The target is the ParB N-terminal domain-containing protein from Planococcus.

Target sequence: MLGGFPFNWNITRATEWIDQNPEQVELSVVQVGPSSPWADSANLDEAYIPQADLAKPVILVRMRPEFFRLIDGNHRVAKARRLGVAELPAYYLTQEQHRQFFTSADMQNRYVEYWNDKLKAFKRDKGRWGVVGDFQV

Starting minibinder, 65 residues: MSEEEEEEEEERRRRRRRRLARRARAAYKRYRALAHDPGGGSSPEEIQKAFQEFKEGLRKKREEA

Backbone model:
Amino acid sequence: MLGGFPFNWNITRATEWIDQNPEQVELSVVQVGPSSPWADSANLDEAYIPQADLAKPVILVRMRPEFFRLIDGNHRVAKARRLGVAELPAYYLTQEQHRQFFTSADMQNRYVEYWNDKLKAFKRDKGRWGVVGDFQV
Amino acid sequence: MSEEEEEEEEERRRRRRRRLARRARAAYKRYRALAHDPGGGSSPEEIQKAFQEFKEGLRKKREEA
Repeated sequence: MLGGFPFNWNITRATEWIDQNPEQVELSVVQVGPSSPWADSANLDEAYIPQADLAKPVILVRMRPEFFRLIDGNHRVAKARRLGVAELPAYYLTQEQHRQFFTSADMQNRYVEYWNDKLKAFKRDKGRWGVVGDFQV
Repeated sequence: MSEEEEEEEEERRRRRRRRLARRARAAYKRYRALAHDPGGGSSPEEIQKAFQEFKEGLRKKREEA
């Protein structure tokens, strides 16, 4: 992979953990309208989009101190956008919560380095830009 | 304010935050149940109302945090 290491999560494991630990997981909403930064995946299964369950929360993970990444729910976002639905229910996982679901131990170690590097950059830039808000409600 | 008063105030805030989180989750569960009841006769209006109650619960939780 040129330019970067791809991170992959075991979504089945993440879902099971969320179901077993609901009090530890932030349940909120996420904006999914056309201006939102989420899925613009060209590889969606068009036939599956109408079958997506908009009531099932999507999964967002705090990938960097200032940034969340959508790791589950691309078809739900696509369906919501087609129907003009502006918001979906969402689980927000912290950096510590989601890193346990990487598909390999090597990814977990690489993520620690990635997070620490981005945290150092975030703290440096915070002094010039003020406090960066997060996506939580 | 004394240290005891500060600890009591913090504990009250924690309890209120937990209560609000439980209410929002309960509202979400009602929304999810209505959205997944294909034979139960839930109307689009009932489903939308449940989602709005969930969002209101989140708003209250956010204000406390």

All structures and binding effects here are computed rather than measured, so they may be mistaken.

## Design 1: position 51

The first replacement is phenylalanine 51 to tryptophan, in the binder's second helix, where the original ring rests against target Val29 and Glu87. The binder with Trp51 is predicted to outbind the starting design, and it becomes the current lead. Tryptophan keeps the contact with target Val29, reaches Leu88 and Pro89, and hydrogen bonds to Glu87. The larger ring probably suits this spot because it covers more nonpolar surface while also offering a hydrogen bond donor.

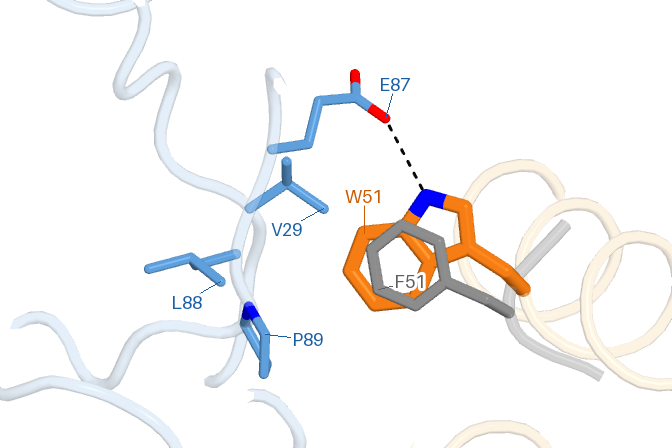
Phenylalanine 51 to tryptophan, with the old side chain in gray, the new one in orange, and target Val29, Glu87, Leu88 and Pro89 in blue. Dashes in these pictures mark polar contacts in a single prediction; only those that persist from model to model count as bonds in the text.

## Design 2: position 28

Next is tyrosine 28 to phenylalanine, in the first helix. The tyrosine lies against target Leu27, Pro57 and Pro89 and hydrogen bonds to the backbone of Ala55. For the Phe28 variant, the predicted affinity improves, so the replacement is carried forward. The hydrogen bond goes with the hydroxyl, but the packing remains. In such a nonpolar patch, that bond may not repay the cost of stripping water from the hydroxyl.

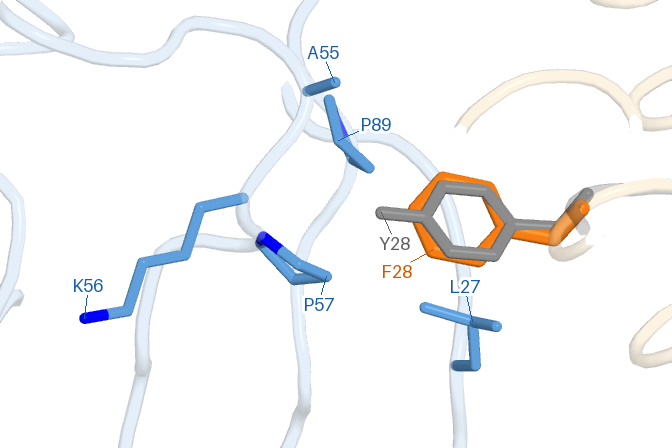
Tyrosine 28 to phenylalanine, beside target Leu27, Ala55, Lys56, Pro57 and Pro89.

## Design 3: positions 25, 28, 32 and 58

This design combines arginine 25 to glutamine, phenylalanine 28 to leucine, arginine 32 to tryptophan and leucine 58 to phenylalanine. In the current lead, binder Arg25 meets target Pro22 and Glu23, Phe28 covers its nonpolar patch, Arg32 touches target Ala55 and Lys56, and Leu58 touches target Ser28. If we introduce all four, what we see is far looser predicted binding, and the lead stays. No reliable bound arrangement emerges, so contacts cannot tell us which replacement is responsible.

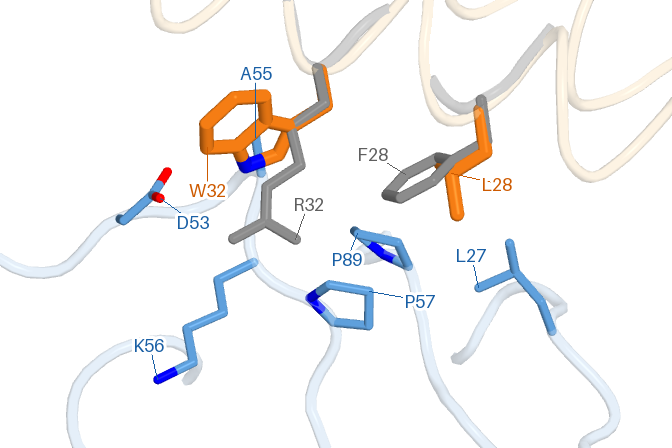
Arginine 32 to tryptophan and phenylalanine 28 to leucine, laid onto the earlier design's pose near target Leu27, Asp53, Ala55, Lys56, Pro57 and Pro89.

## Design 4: position 62

Arginine 62 to glutamate reverses a charge near the end of the second helix, where the arginine has no lasting contact with the target. So here's the deal with the Glu62 variant: it is predicted to bind about the same, and it is not kept. The glutamate only grazes target Ser28, presumably too lightly to matter.

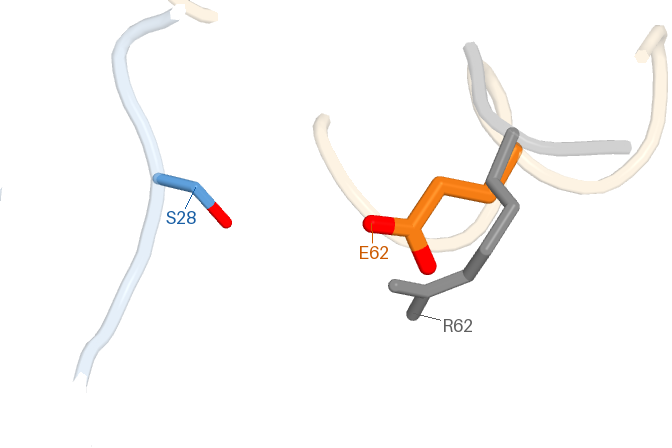
Arginine 62 to glutamate, near target Ser28.

## Design 5: position 61

Lysine 61 to leucine removes a second-helix charge that, in the current lead, just brushes target Glu26 and Leu27. Flagging Leu61 as probably indistinguishable from the lead in predicted binding, so the lysine stays. Leucine finds no stable partner, and there seems to be little to lose here in this version of the binder.

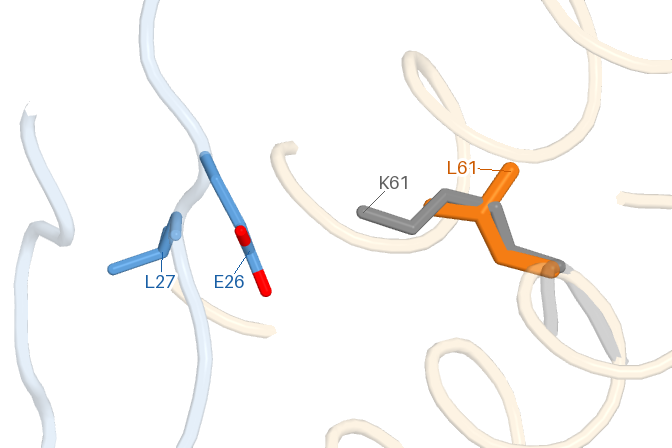
Lysine 61 to leucine, near target Glu26 and Leu27.

## Design 6: position 53

Glutamate 53 to arginine reverses another second-helix charge, on a residue that does not engage the target. The binder with Arg53 matches the current lead in predicted binding, and the lead is unchanged. Arginine makes no lasting contact either, which likely explains the indifference.

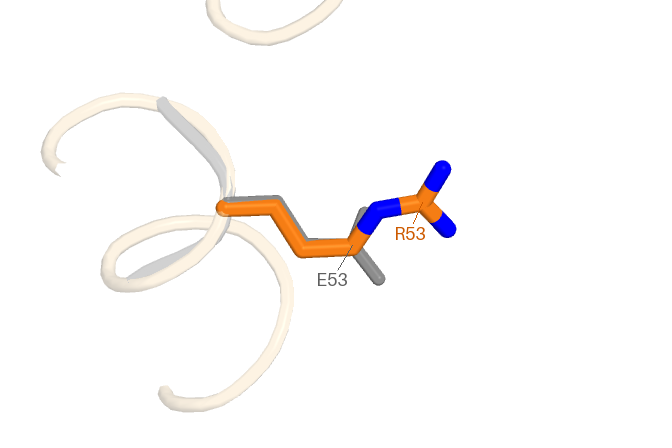
Glutamate 53 to arginine, with no target residue close enough to draw.

## Design 7: positions 35, 49, 58 and 62

Here we have alanine 35 to valine, lysine 49 to arginine, leucine 58 to valine and arginine 62 to glutamate. Binder Ala35, in the first helix, skims target Ala55, and binder Leu58 rests on target Ser28. The other two have no regular partners. For this variant, the computed affinity improves, and all four replacements enter the current lead.

Val35 now sits against target Ala55, Val58 keeps the contact with target Ser28, and Arg49 remains free. Glu62 hydrogen bonds to target Ser28, despite lying near the like charge of target Glu26. Elsewhere, binder Arg17 gains a salt bridge to target Glu26, Trp51 packs against target Glu87, and Lys61 hydrogen bonds to the backbone of target Leu27. The valines may let the helices settle more snugly, but neither is tested alone, and Glu62 by itself is neutral in design 4.

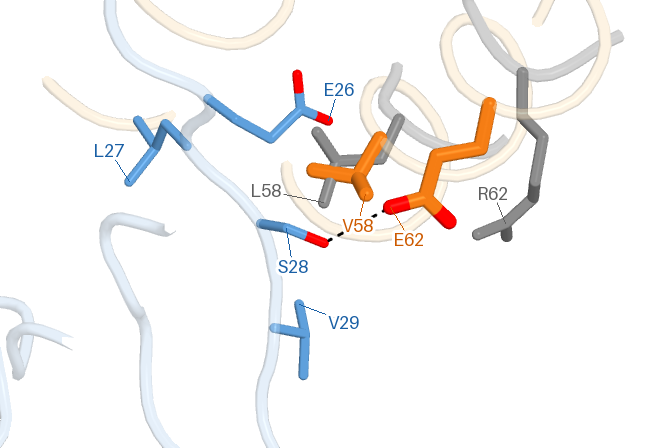
Leucine 58 to valine and arginine 62 to glutamate, along target Glu26, Leu27, Ser28 and Val29.

## Design 8: positions 22, 25, 55 and 58

The replacements are arginine 22 to serine, arginine 25 to valine, lysine 55 to leucine and valine 58 to alanine. Binder Arg22 has no partner, Arg25 lies on target Pro22 and Glu23, Lys55 forms a salt bridge with target Glu87, and Val58 touches target Ser28. If we introduce this set, the prediction is much looser binding, so it is dropped.

Ser22 stays free and Leu55 reaches target Val29, while Val25 and Ala58 make only glancing contacts. The salt bridges from binder positions 17 and 55 disappear, as does the hydrogen bond from Glu62. Thinner packing and lost charge pairs plausibly add up, though their shares cannot be separated.

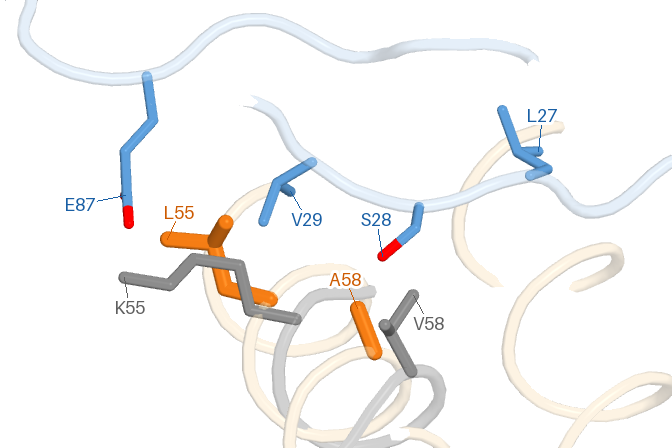
Lysine 55 to leucine and valine 58 to alanine, near target Leu27, Ser28, Val29 and Glu87.

## Design 9: position 54

Phenylalanine 54 to alanine removes a second-helix ring that lies across the target strand at Leu27, Ser28 and Val29. Here's the deal with Ala54: it is predicted to bind far worse, and the phenylalanine stays. The binder can no longer be placed on the target with confidence. A methyl group cannot cover the same stretch of strand, which suggests that the ring is a main anchor.

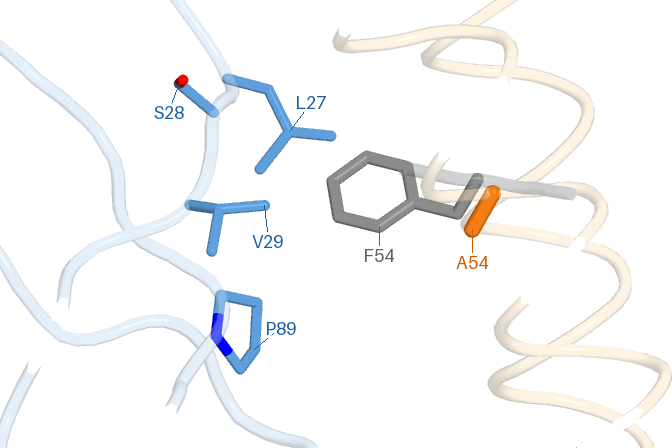
Phenylalanine 54 to alanine, laid onto the earlier design's pose beside target Leu27, Ser28, Val29 and Pro89.

## Design 10: position 28

Phenylalanine 28 to aspartate puts a short, charged side chain where the ring meets target Leu27, Pro57 and Pro89. Flagging Asp28 as predicted to be far looser than the current lead, which stands. There is no trustworthy model of this complex. Most likely the aspartate both gives up the packing and resists burial against residues that cannot balance its charge.

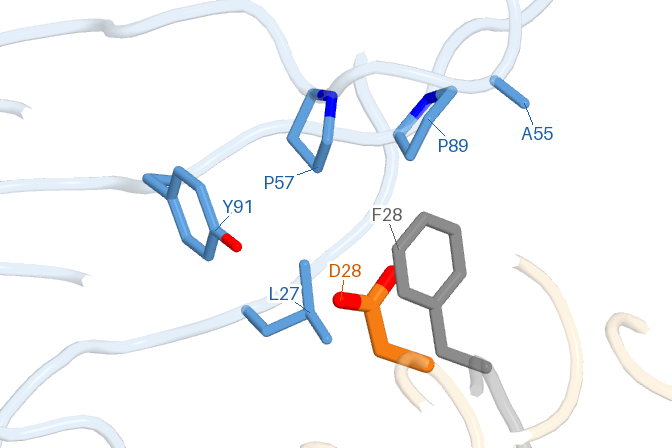
Phenylalanine 28 to aspartate, laid onto the earlier design's pose among target Leu27, Ala55, Pro57, Pro89 and Tyr91.

## Design 11: position 61

Now take lysine 61 to arginine. In the current lead, the lysine has a salt bridge to target Glu26 and a hydrogen bond to the backbone of target Leu27. The binder with Arg61 is expected to match the lead and is not adopted. Arginine keeps both interactions and adds packing against target Glu26, while binder Glu62 loses its hydrogen bond to target Ser28. Either positive side chain seems able to do this job.

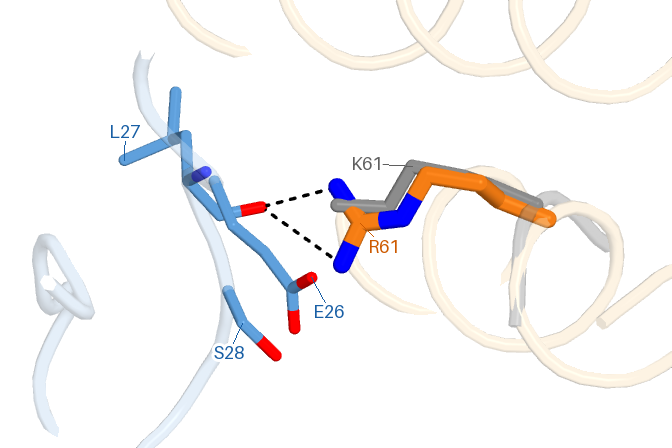
Lysine 61 to arginine, beside target Glu26, Leu27 and Ser28.

## Design 12: positions 28, 35, 58 and 61

This one joins phenylalanine 28 to methionine, valine 35 to threonine, valine 58 to isoleucine and lysine 61 to arginine. On the target, the old residues respectively touch the patch around Pro57, then Ala55, Ser28, and Glu26 with Leu27. For this variant, the modelled affinity declines, and the lead is retained.

Each new side chain keeps its predecessor's partners, and Met28 also reaches target Ala55, although binder Glu62 loses its hydrogen bond. That loss also occurs in design 11 without a net cost, so the contacts explain little. A flexible methionine or a more polar threonine could be the poorer fit.

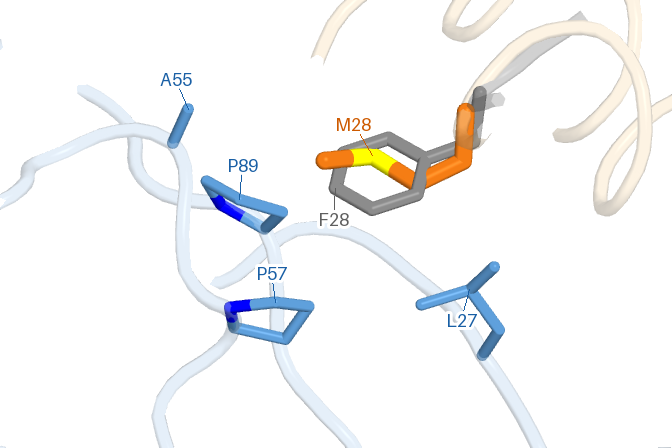
Phenylalanine 28 to methionine, against target Leu27, Ala55, Pro57 and Pro89.

## Design 13: positions 28, 32, 58 and 61

Here the set is phenylalanine 28 to leucine, arginine 32 to lysine, valine 58 to histidine and lysine 61 to histidine. Binder Phe28 occupies its usual patch, Arg32 now pairs with target Asp53 and leans on target Ala55, and Val58 and Lys61 line the target strand from Glu26 to Ser28. If we introduce these, we get far looser computed binding, and none is kept. With no dependable pose, the cause is uncertain, but losing the ring and putting histidines along the strand are both candidates.

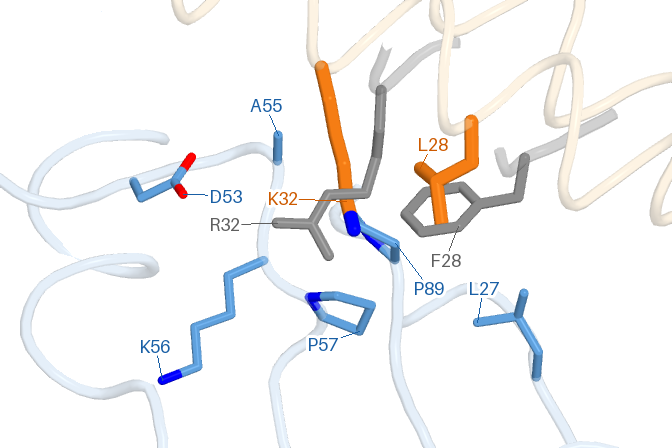
Phenylalanine 28 to leucine and arginine 32 to lysine, with target Leu27, Asp53, Ala55, Lys56, Pro57 and Pro89.

## Design 14: positions 17, 22, 25 and 54

Next come arginine 17 to lysine, arginine 22 to aspartate, arginine 25 to tyrosine and phenylalanine 54 to glutamine. Binder Arg17 pairs with target Glu26, Arg22 is free, Arg25 meets target Pro22 and Glu23, and Phe54 spans target Leu27 to Val29. The deal with this variant is that it is predicted to bind much worse, leaving the lead in place. It finds no convincing position on the target. Losing Phe54 could be enough, given design 9, but the other replacements may contribute.

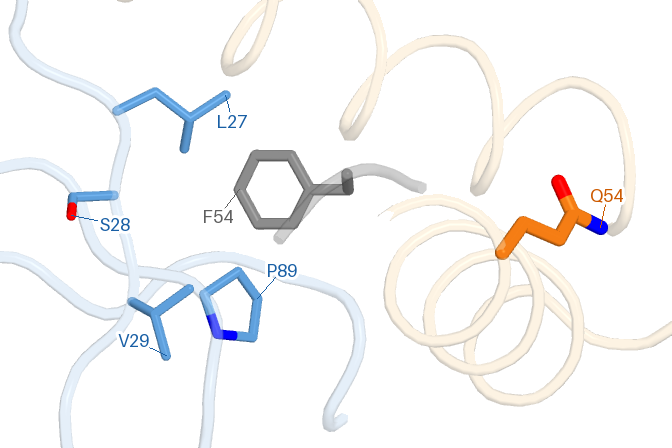
Phenylalanine 54 to glutamine, laid onto the earlier design's pose near target Leu27, Ser28, Val29 and Pro89.

## Design 15: position 61

Lysine 61 to tryptophan puts an aromatic ring in place of the amine that engages target Glu26 and the Leu27 backbone. Flagging Trp61 as far looser than the current lead by prediction, so it is set aside. The ring rests on target Glu26 but makes neither polar interaction, and binder Arg17 also loses its salt bridge to that glutamate. Since leucine is tolerated in the earlier lead, the trouble may be the ring's bulk, or the loss of polar contacts that the earlier lead lacks.

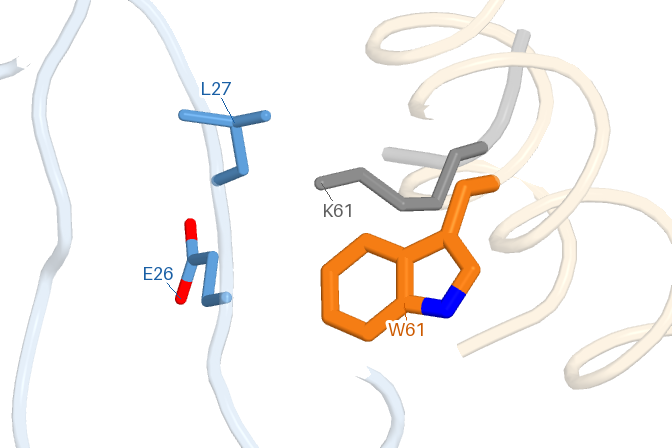
Lysine 61 to tryptophan, next to target Glu26 and Leu27.

## Design 16: positions 22, 25, 28 and 31

These all sit in the first helix: arginine 22 to tyrosine, arginine 25 to lysine, phenylalanine 28 to leucine and tyrosine 31 to phenylalanine. Binder Arg22 is free, Arg25 touches target Pro22 and Glu23, Phe28 fills its patch, and Tyr31 rests on target Ala55. The binder with these replacements is predicted to underperform the current lead and goes no further.

Leu28 and Phe31 keep the old partners, Tyr22 has none, and Lys25 touches target Pro22 and Leu27, hydrogen bonding to the proline's backbone. Binder Arg17 loses its salt bridge, and Phe54 trades target Ser28 for Pro89. Leucine may fill the patch less fully than a ring, though its effect is not isolated.

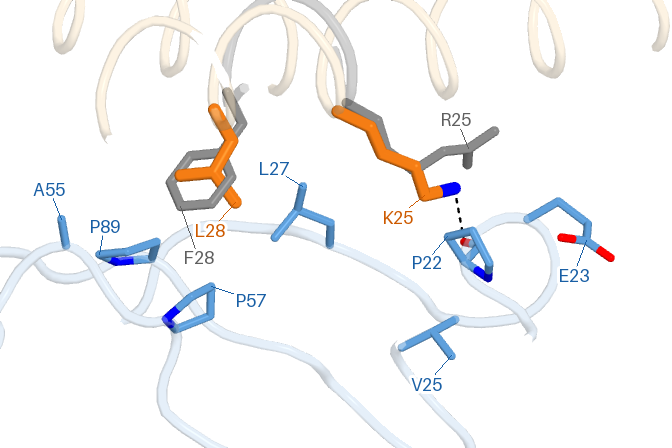
Phenylalanine 28 to leucine and arginine 25 to lysine, near target Pro22, Glu23, Leu27, Pro57 and Pro89.

## Design 17: position 32

Arginine 32 to glutamate reverses the charge of a first-helix residue that forms a salt bridge with target Asp53 and touches target Ala55. For the Glu32 variant, the predicted affinity holds steady, and the lead keeps its arginine. Both contacts vanish with nothing in their place. The salt bridge is probably worth little, as is common where water competes for the charges.

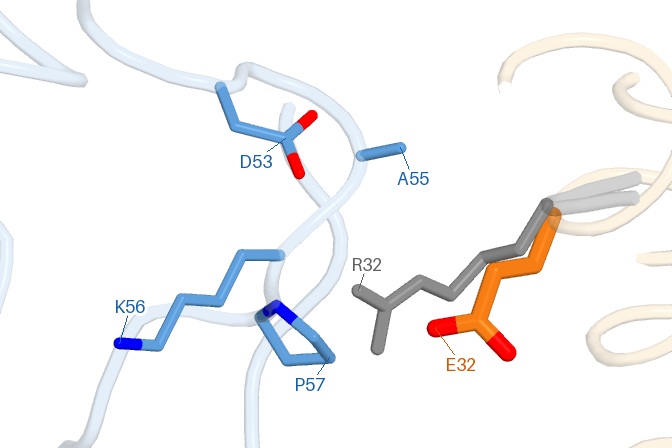
Arginine 32 to glutamate, near target Asp53, Ala55, Lys56 and Pro57.

## Design 18: positions 25, 28, 49 and 51

This design pairs arginine 25 to tyrosine with three reversions: phenylalanine 28 to tyrosine, arginine 49 to lysine and tryptophan 51 to phenylalanine. Binder Arg25 meets target Pro22 and Glu23, Phe28 sits in its patch, Arg49 is free, and Trp51 covers target Val29 and Glu87 through Pro89. If we introduce all four, we can expect looser binding, so the lead stands.

Tyr25 lies against target Pro22 and Leu27, and Tyr28 regains its hydrogen bond to the backbone of target Ala55. Phe51 falls short of target Pro89, and binder Arg32 loses its contacts. Undoing the replacements from designs 1 and 2 is a plausible cause, since each helps when made singly.

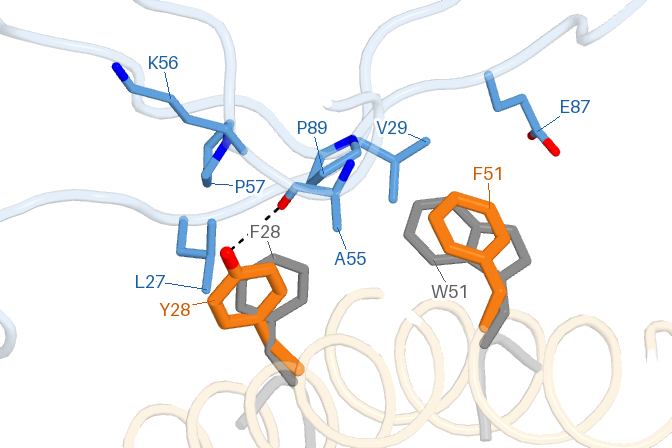
Phenylalanine 28 to tyrosine and tryptophan 51 to phenylalanine, near target Leu27, Val29, Ala55, Pro57, Glu87 and Pro89.

## Design 19: position 32

Arginine 32 to lysine keeps the positive charge but shortens the side chain that reaches target Asp53 and Ala55. So here's the deal with Lys32: its modelled binding is about the same, and the lead does not change. Lysine loses the salt bridge and only skims target Ala55, again suggesting that these contacts are dispensable.

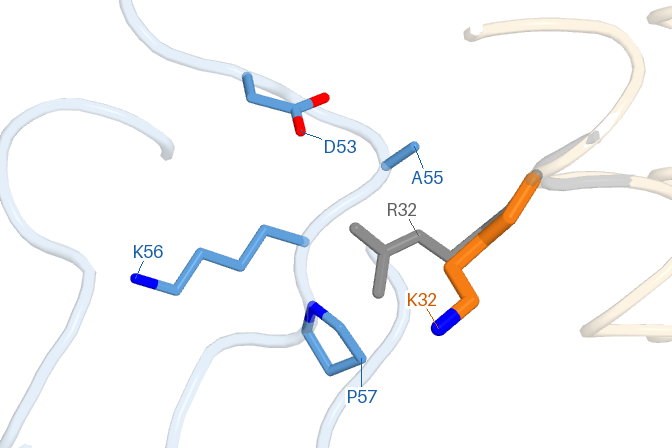
Arginine 32 to lysine, near target Asp53, Ala55, Lys56 and Pro57.

## What the predictions favor

The best overall is design 7, predicted to bind far better than the start, with a confidently modelled interface. Its new residues are Phe28, Val35, Arg49, Trp51, Val58 and Glu62.

Final sequence: MSEEEEEEEEERRRRRRRRLARRARAAFKRYRALVHDPGGGSSPEEIQRAWQEFKEGVRKKEEEA

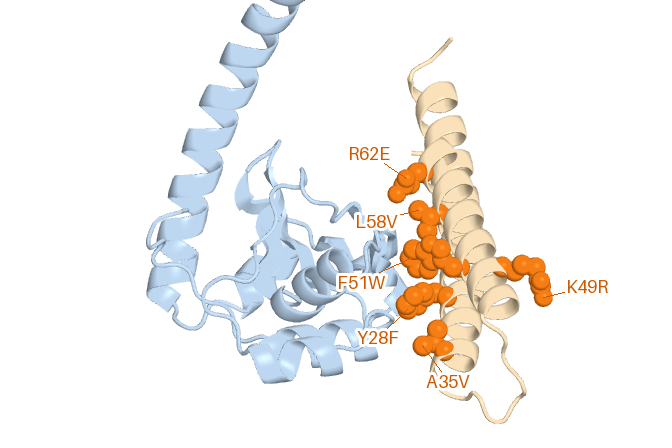
The whole final complex, with the target in pale blue, the binder in pale orange and the side chains that differ from the start as orange spheres.

The predictions favor three aromatic anchors on the binder: Phe28 against target Leu27, Pro57 and Pro89, Phe54 across target Leu27 to Val29, and Trp51 over target Val29 and Glu87 through Pro89. Each is supported by a single replacement. Beside them, valines at binder positions 35 and 58 appear to suit target Ala55 and Ser28, though that evidence comes from combined changes.

Around this core, the favored design places positive side chains by the target's glutamates: Arg17 and either lysine or arginine at 61 for target Glu26, and Lys55 for target Glu87. Binder Arg17, Arg25 and Lys55 are never changed alone, so their individual worth is uncertain. Binder positions 32, 53 and 62 tolerate charge reversal, a reminder that even a visible salt bridge may add little.

The predictions argue against removing the ring at 54, putting a hydroxyl or a negative charge at 28, and placing tryptophan at 61. Leucine and methionine at 28 appear only in combinations with weaker predicted binding, so phenylalanine remains the best-supported choice there.